# Designing a minibinder for Immunity protein 8

The surface this binder covers is a stretch of beta strands bordered by loops and a short piece of helix, with aromatic and aliphatic side chains among many acidic ones. It belongs to Immunity protein 8 of a polymorphic toxin system from Pseudomonadota. The binder has 93 residues and meets it with helix 1, helix 4 and the loop leading into helix 4. All structures and outcomes here are computed predictions, untested by experiment.

Target sequence: MHLEIKSIFSIELDKEEEPESPKCCCVSIRAQIGIRGKEASEQFNFYAITPEFLLEYPEVRWGRGYLLLPEFSWNEVERMLEKLISGISASSWEDAALRLNSYLEWEFDNYQSVDR

Starting binder sequence: MAEGMSREELRELYRRLLRRLERIRAESAEEYERQVREVVRELLGPREYEIFDRLLEEFADVIREAFANGRRPDPLVIRELLRAFERALRRRQ

The two are predicted to dock like this:
């Protein structure tokens, strides 16, 4: 199956807006990802973070859910997400979502299969 | 409430909380946490507030350490807290 980014945005920025300090920032990204040719999609979250930001906030933390880039740009964020999803080979949507969840935060992560 | 809150309502709540919490300027952890609680008390019902307050306690040490070292709380701390809160609300069937 082939994955596709259906939409991508930051809840913190207006459309196509860039952060005030692109070289020192942390931007919350939300992407709707689904199967190419199908309308359905699900939300995956991550942060686009610059090394300069991490040096200003030297907290010890795990790095899952982070896209590290020297300077924020929508072109680079989209390019890297496209690269990630193009490298996923999965036999079902659930398998694809679990693999995506290794890099991003799937909106249904830790959601019980019995919820409605 | 979790059963009655739609995806769009959760996203709107997240956005409103983030905008309000990012604007907090405080000189101490105590003042910061007090302002956080004021914002959330205004925007949440009693049940949602209880959930948020419990999650805030999990982040309290990180917040206090930042102020002890002469820094602001990491902007990621608020985002992580809000994402945990959003997940907790969605798990309420």
């Amino acid at each position: 199956m082939h994955l596709e980014i259906k939409s991508i945005f930051s809840i913190e920025l207006d459309k196509e807006e860039e952060p005030e300090s692109p070289k020192c920032c942390c931007v919350s990204i939300r992407a709707q990802i689904g199967i190419r040719g199908k309308e359905a999609s699900e939300q995956f979250n991550f942060y686009a973070i610059t090394p300069e930001f991490l040096l200003e906030y030297p907290e010890v933390r795990w790095g899952r859910g982070y896209l590290l880039l020297p300077e924020f740009s929508w072109n680079e964020v989209e390019r890297m997400l496209e690269k990630l999803i193009s490298g996923i080979s999965a036999s079902s949507w659930e398998d694809a979502a679990l693999r995506l969840n290794s890099y991003l935060e799937w909106e249904f992560d830790n959601y019980q299969s019995v919820d409605r | 409430m979790a059963e009655g809150m739609s995806r769009e309502e959760l996203r709107e709540l997240y956005r409103r909380l983030l905008r309000r919490l990012e604007r907090i300027r405080a000189e101490s952890a105590e003042e910061y946490e007090r302002q956080v609680r004021e914002v959330v008390r205004e925007l949440l019902g009693p049940r949602e507030y209880e959930i948020f307050d419990r999650l805030l306690e999990e982040f309290a040490d990180v917040i206090r350490e930042a102020f002890a070292n002469g820094r602001r709380p990491d902007p990621l701390v608020i985002r992580e807290l809000l994402r945990a809160f959003e997940r907790a609300l969605r798990r309420r069937q």

Each candidate adds mutations to the best design so far and is compared with it.

1. What does R7K + E80G do to the starting design? Predicted affinity falls sharply. Binder Arg7, in helix 1, forms a salt bridge with target Glu107, while Glu80 in helix 4 only grazes target Tyr47 and Tyr66. The candidate has no reliable placement on the target. Lysine may bridge less well, or glycine may loosen the helix, but the two effects cannot be separated.

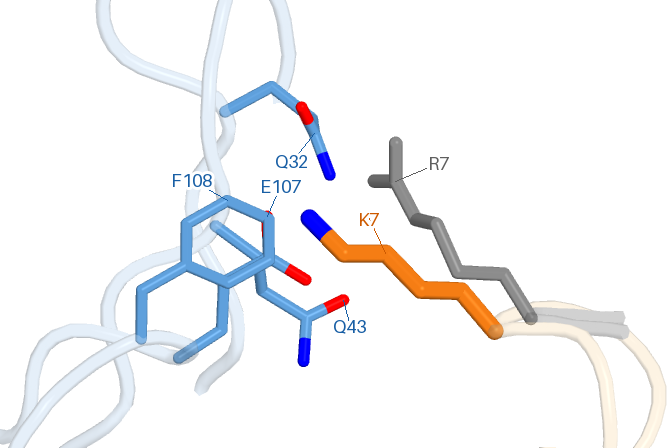
R7K overlaid on the earlier pose, with the old side chain gray, the new one orange, and target Gln32, Gln43, Glu107 and Phe108 blue. Each close-up shows one of several predicted models, with close polar atoms joined by dashes; some don't hold up in repeat predictions, and the text doesn't count them.

2. How does L76A + R87E fare? Computed binding goes far down, leaving no trustworthy pose. In helix 4, Leu76 nestles among target Cys26, Tyr47, Ile49, Phe53, Arg61 and Tyr66, and the binder's Arg87 pairs with target Glu105. Alanine probably leaves that largely hydrophobic patch underfilled, while glutamate would turn an attraction into a repulsion.

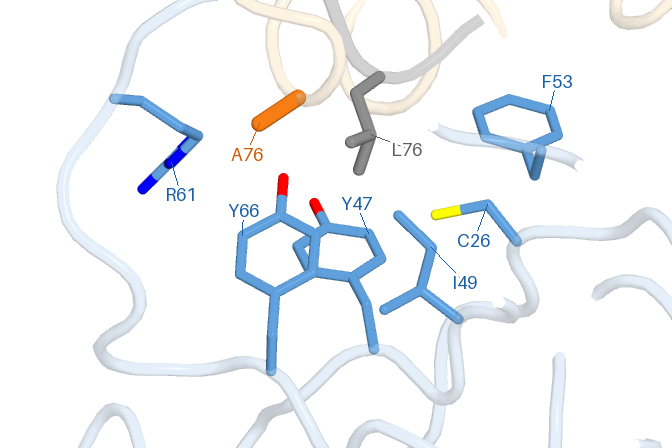
L76A among target Cys26, Tyr47, Ile49, Phe53, Arg61 and Tyr66.

3. What comes of P73F + R91L? The pair is predicted to destabilize the complex. Both are binder loop positions: Pro73 brushes target Tyr57, and Arg91 skims target Asn110 and Tyr111. The new arrangement is uncertain, and such faint contacts do not explain the loss.

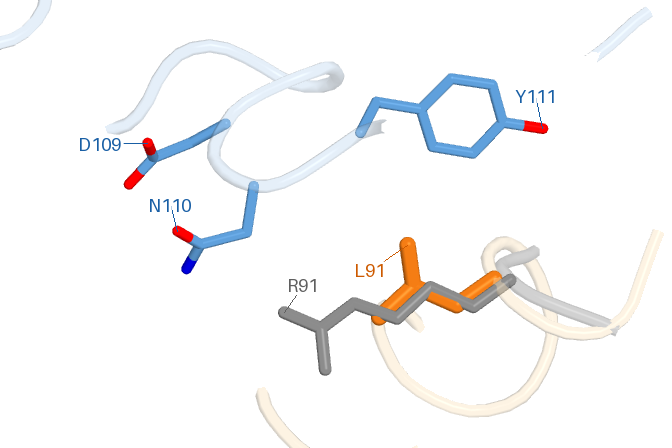
R91L overlaid on the earlier pose, near target Asp109, Asn110 and Tyr111.

4. Which way does R71N + R83V move things? Predicted affinity falls. The binder's loop residue Arg71 rests on target Pro58 and pairs with Glu59, while its Arg83, in helix 4, lies across target Asn45 and Tyr47 and pairs with Glu105. No dependable pose emerges, but neither of the shorter, neutral replacements could keep a salt bridge.

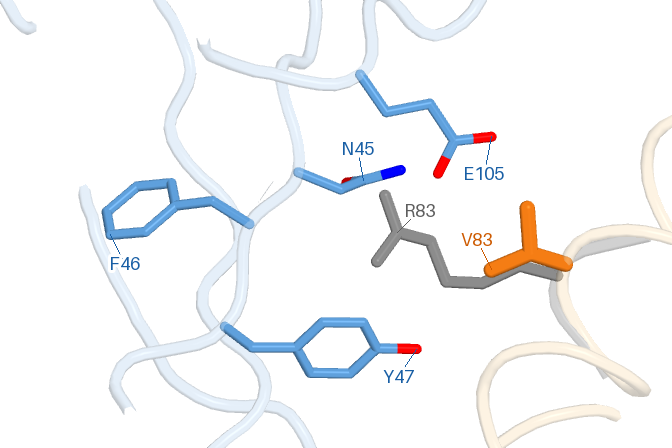
R83V overlaid on the earlier pose, beside target Asn45, Phe46, Tyr47 and Glu105.

5. What happens with D74Q + L76E? Computed binding goes down, and the binder's position becomes unclear. Glutamine cannot retain the salt bridge from Asp74, in the binder's loop, to target Arg61. Glutamate at 76 would bring a charge against target Ile49 and Phe53, where shedding its water is likely to be costly.

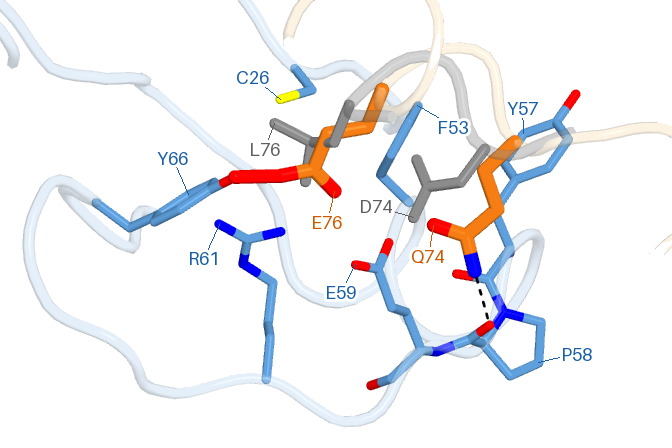
L76E and D74Q with target Phe53, Tyr57, Glu59, Arg61 and Tyr66.

6. And L18M + L76I? Predicted affinity falls. Leu18 in helix 1 leans on target Glu12, and binder Leu76 occupies the hydrophobic patch. Both replacements are nonpolar, so a change in shape is a plausible cause. Without a reliable pose or separate tests, neither mutation can take the blame.

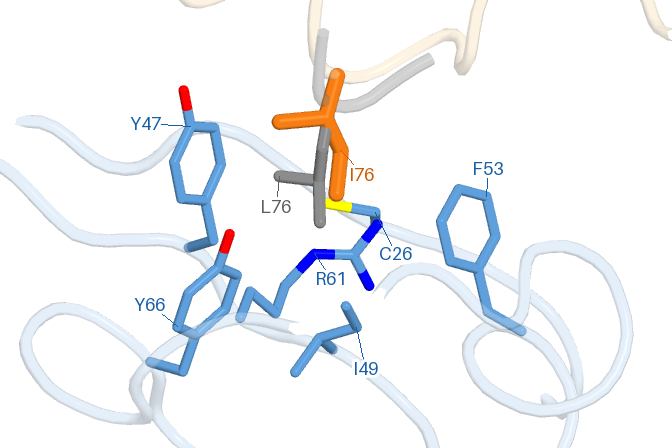
L76I among target Cys26, Tyr47, Ile49, Phe53, Arg61 and Tyr66.

7. What does P75A do alone? Computed binding stays about the same, and the mutation is not kept. Pro75, at the start of helix 4, sits against target Phe53 and Tyr57, which alanine hardly reaches. Binder Arg71 and Leu76 also lose some packing, while Arg87 gains some against target Glu105. The proline ring appears dispensable here.

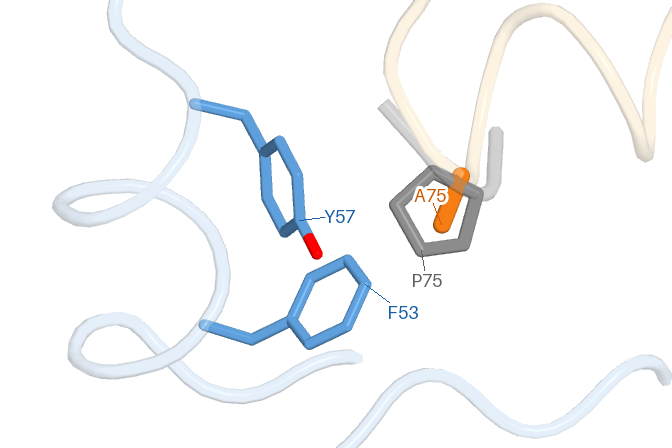
P75A beside target Phe53 and Tyr57.

8. How about R83H? Predicted affinity rises, making this the best design so far. Histidine keeps the packing against target Asn45 and Glu105, gives up Tyr47, and exchanges the Glu105 salt bridge for a hydrogen bond. In helix 1, Arg11 and Arg15 gain hydrogen bonds to the target backbone at Ser10 and Glu12. A compact residue that still bonds to target Glu105 may let the whole binder settle better.

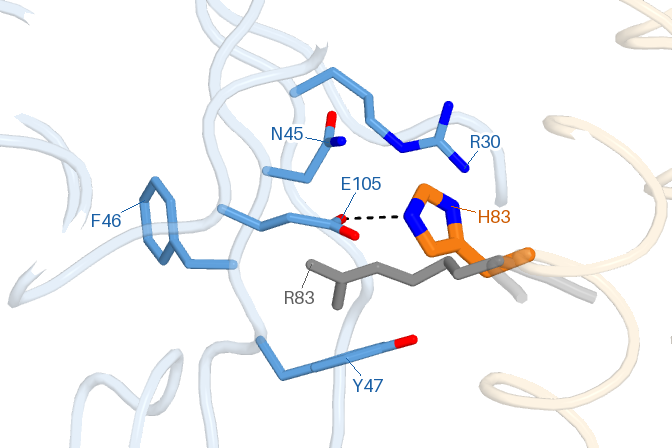
R83H with target Arg30, Asn45, Tyr47 and Glu105.

9. With His83 carried forward, what does Y14R + R71F + L76E bring? It is predicted to destabilize the complex severely, and no convincing pose remains. Before the change, Tyr14 in helix 1 covers target Ile11, binder Arg71 pairs with target Glu59, and binder Leu76 fills the hydrophobic patch. Putting charges at nonpolar contacts while removing a salt bridge probably mismatches each site.

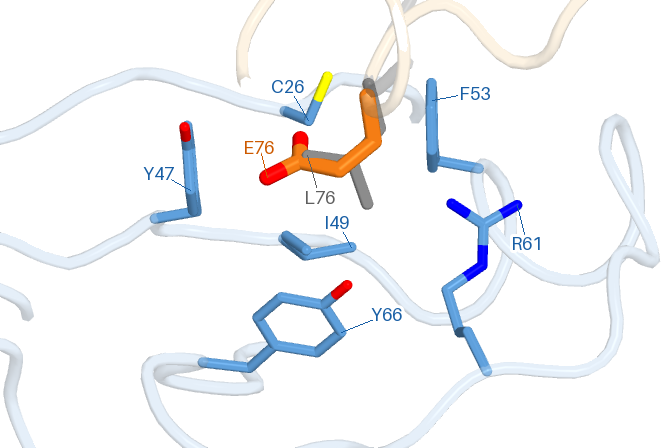
L76E overlaid on the earlier pose, among target Cys26, Tyr47, Ile49 and Phe53.

10. Where does R15L + D74N + E80D lead? Computed binding goes down. Binder Arg15 bonds to the backbone of target Glu12 and Leu13 and pairs with Asp14, whereas leucine merely rests against Glu12. Binder Asn74 hydrogen bonds to target Glu59, which loses its salt bridge to binder Arg71. The binder's Asp80 bonds to target Tyr47 and takes over the bridge to Arg61. The gains apparently fail to cover the losses.

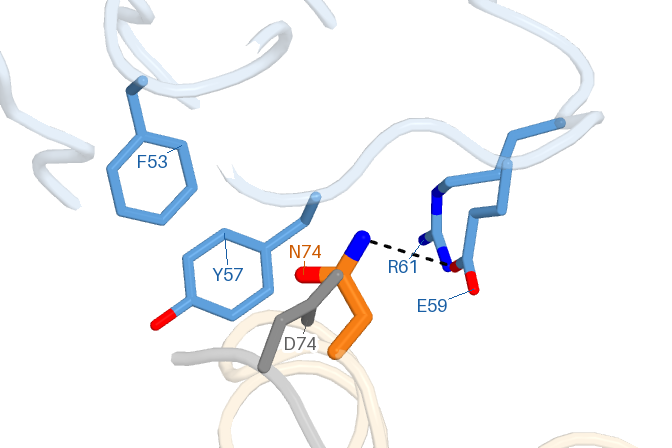
D74N near target Phe53, Tyr57, Glu59 and Arg61.

11. What is the effect of R7L + R11E? Predicted affinity falls. Binder position 7 has no lasting contact before or after. Glutamate at 11 still touches target Ile11 but lacks arginine's hydrogen bonds to the backbone of Ser10, Ile11 and Leu13. Binder Arg15 also loses its bridge to target Asp14. This acidic stretch seems to prefer a positively charged hydrogen bond donor.

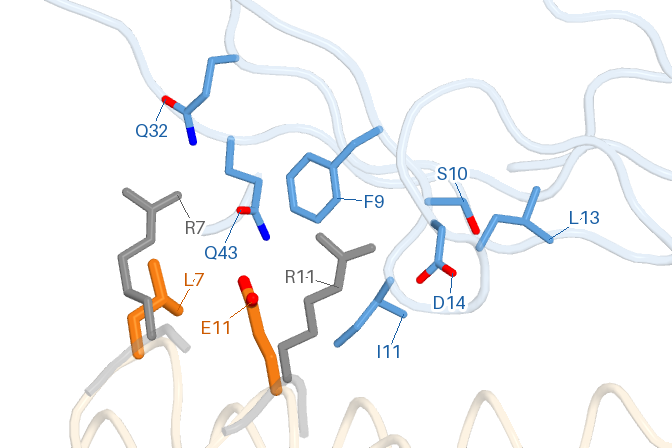
R11E and R7L with target Phe9, Ser10, Ile11, Leu13, Asp14 and Gln32.

12. How does R15Y + P75I turn out? Computed binding goes down steeply, with no credible placement for the binder. Tyrosine cannot reproduce the salt bridge from binder Arg15 to target Asp14. Since alanine is tolerated at 75, losing proline seems an unlikely explanation by itself, though bulkier isoleucine might crowd target Phe53 and Tyr57.

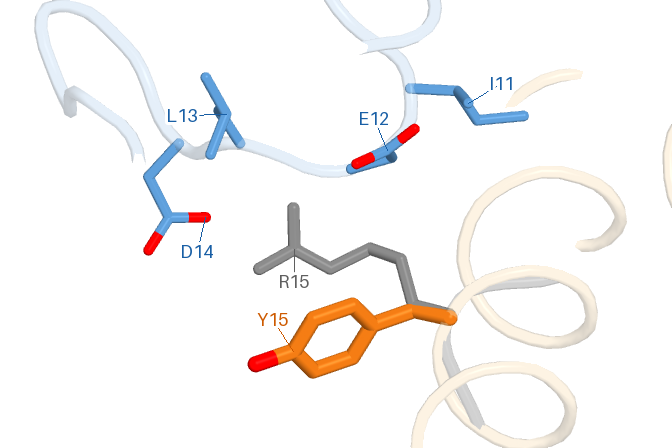
R15Y overlaid on the earlier pose, beside target Ile11, Glu12, Leu13 and Asp14.

13. What does E22L change? It is predicted to destabilize the complex. Neither residue at this helix 1 position keeps in contact with the target, and the shifts elsewhere, such as binder Arg11 settling against target Phe9, look harmless. The contacts offer no explanation.

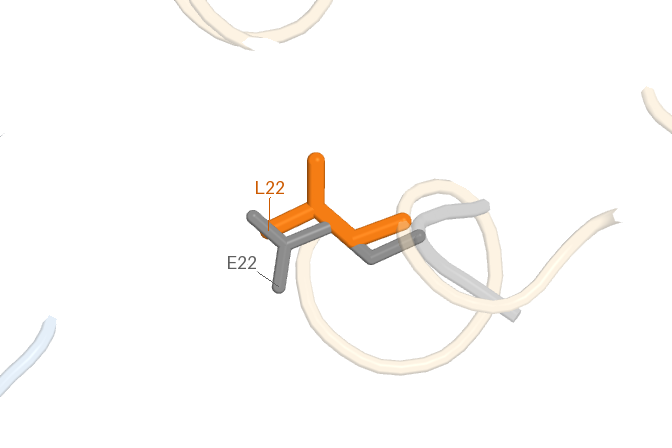
E22L, with no target residue close enough to be drawn.

14. What about Y14H + D74L + R87T? Computed binding goes up, and all three mutations are carried forward. Binder His14 keeps the contact with target Ile11. Leucine at 74 gives up the bridge to target Arg61 but removes a negative charge near Glu59, which may help. Threonine at 87 lets go of target Glu105 and Glu107. Meanwhile, binder Arg11 gains contacts with target Phe9 and Asp14. This candidate alone cannot assign the credit.

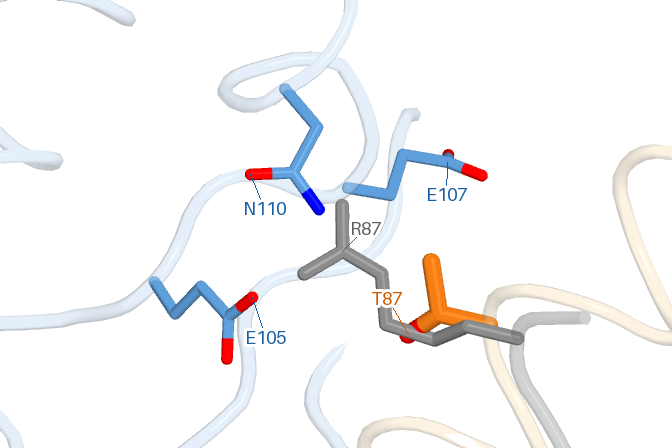
R87T near target Glu105, Glu107 and Asn110.

15. What follows from the reversal H14Y? Predicted affinity falls. Either ring lies against target Ile11, and tyrosine even adds a hydrogen bond to target Ser28. However, binder Arg11 loses its packing against target Phe9, so the larger ring may disturb how helix 1 sits. This isolates histidine as the better of the two in this setting.

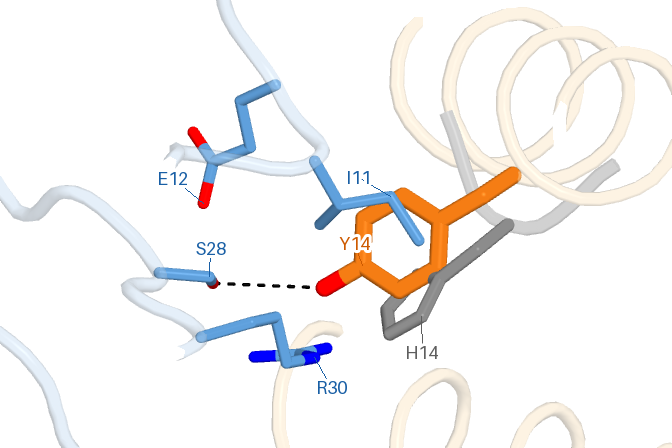
H14Y with target Ile11, Glu12, Ser28 and Arg30.

16. How does L76I + T87R compare? The pair is predicted to stabilize the complex and becomes the best design so far. Binder Ile76 retains target Ile49, Phe53 and Glu59 but leaves Cys26 and Arg61. The restored binder Arg87 pairs with target Glu105 and bonds to the backbone of Trp106 and Asp109, and binder Arg71 regains its salt bridge. Arginine is the likelier source of the gain, given the loss with L76I in candidate 6, but neither mutation is tested alone.

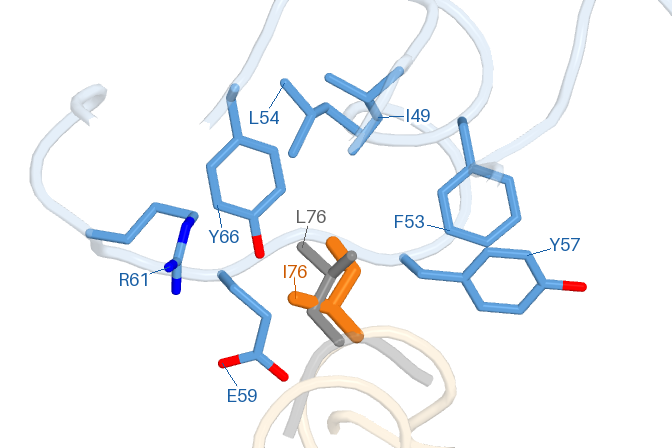
L76I among target Ile49, Phe53, Tyr57, Glu59 and Arg61.

17. What does L74H do? Predicted affinity falls a long way. Binder Leu74 only brushes target Glu59, and the histidine version cannot be placed reliably, so the contacts leave the size of the drop unexplained. A rigid polar ring may fit poorly in the loop just before helix 4.

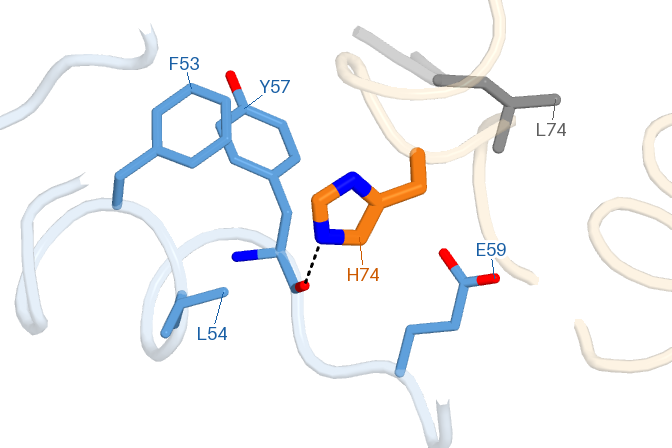
L74H near target Phe53, Leu54, Tyr57 and Glu59.

18. What results from R87Y + R92F? Computed binding goes down sharply. Binder Tyr87 keeps a hydrogen bond to the backbone of target Asp109 but loses Glu105 and Trp106. Position 92, in the binder's tail, has no stable contact either way. Binder Arg11 and Arg71 lose their salt bridges too. Because neutral threonine at 87 appears in an improved design, lost charge may be only part of the cause, with aromatic bulk at either position contributing.

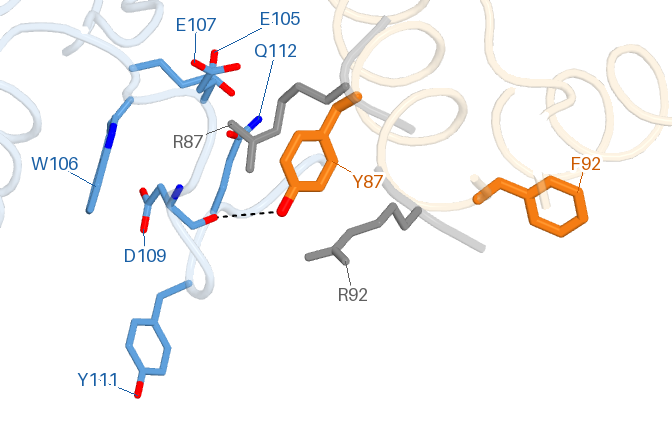
R87Y and R92F with target Glu105, Trp106, Glu107, Asp109 and Tyr111.

The best design overall is candidate 16, which differs from the start by Y14H + D74L + L76I + R83H. Its predicted affinity is far higher than that of the starting design, and its interface is modelled with confidence.

Final binder sequence: MAEGMSREELRELHRRLLRRLERIRAESAEEYERQVREVVRELLGPREYEIFDRLLEEFADVIREAFANGRRPLPIVIRELLHAFERALRRRQ

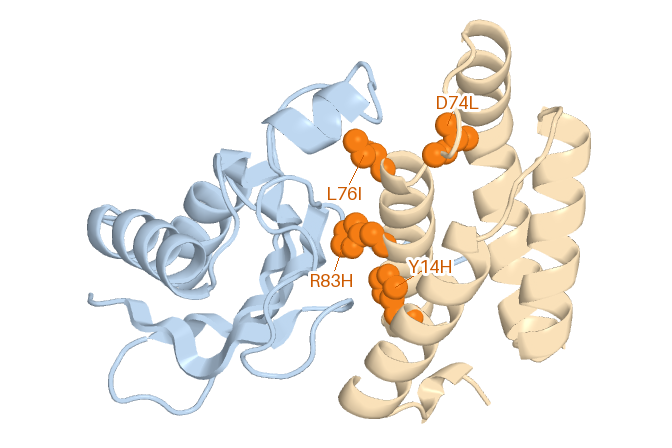
The whole final complex, with the target pale blue, the binder pale orange and the side chains that differ from the start as orange spheres.

For this target, the predictions favor a hydrophobic contact flanked by arginines that reach the acidic loops. In helix 1, Arg11 and Arg15 pair with target Asp14, and Arg11 also bonds to the nearby backbone. The binder's Arg71, Arg79, Arg87 and Arg90 meet target Glu59, Glu12, Glu105 and Glu107, respectively. Acidic residues have a place opposite positive charges, with binder Glu80 facing target Arg61 and binder Glu86 facing target Arg30. The roles of binder positions 79, 86 and 90 rest on modelled contacts alone.

Binder position 76 appears to need a sizeable aliphatic side chain, leucine or isoleucine, against target Ile49 and Phe53, while 75 accepts proline or alanine. Single mutations give the clearest preferences: histidine over arginine at 83, beside target Asn45 and Glu105; histidine over tyrosine at 14, against target Ile11; and leucine over histidine at 74.

The predictions argue against histidine at binder position 74 and leucine at 22, even though those sites make little or no contact. Less certainly, because the mutations come in combinations, they also discourage a charged or tiny residue at 76, glycine at 80, glutamate or tyrosine at 87, and removing the arginines at 11, 15 and 71.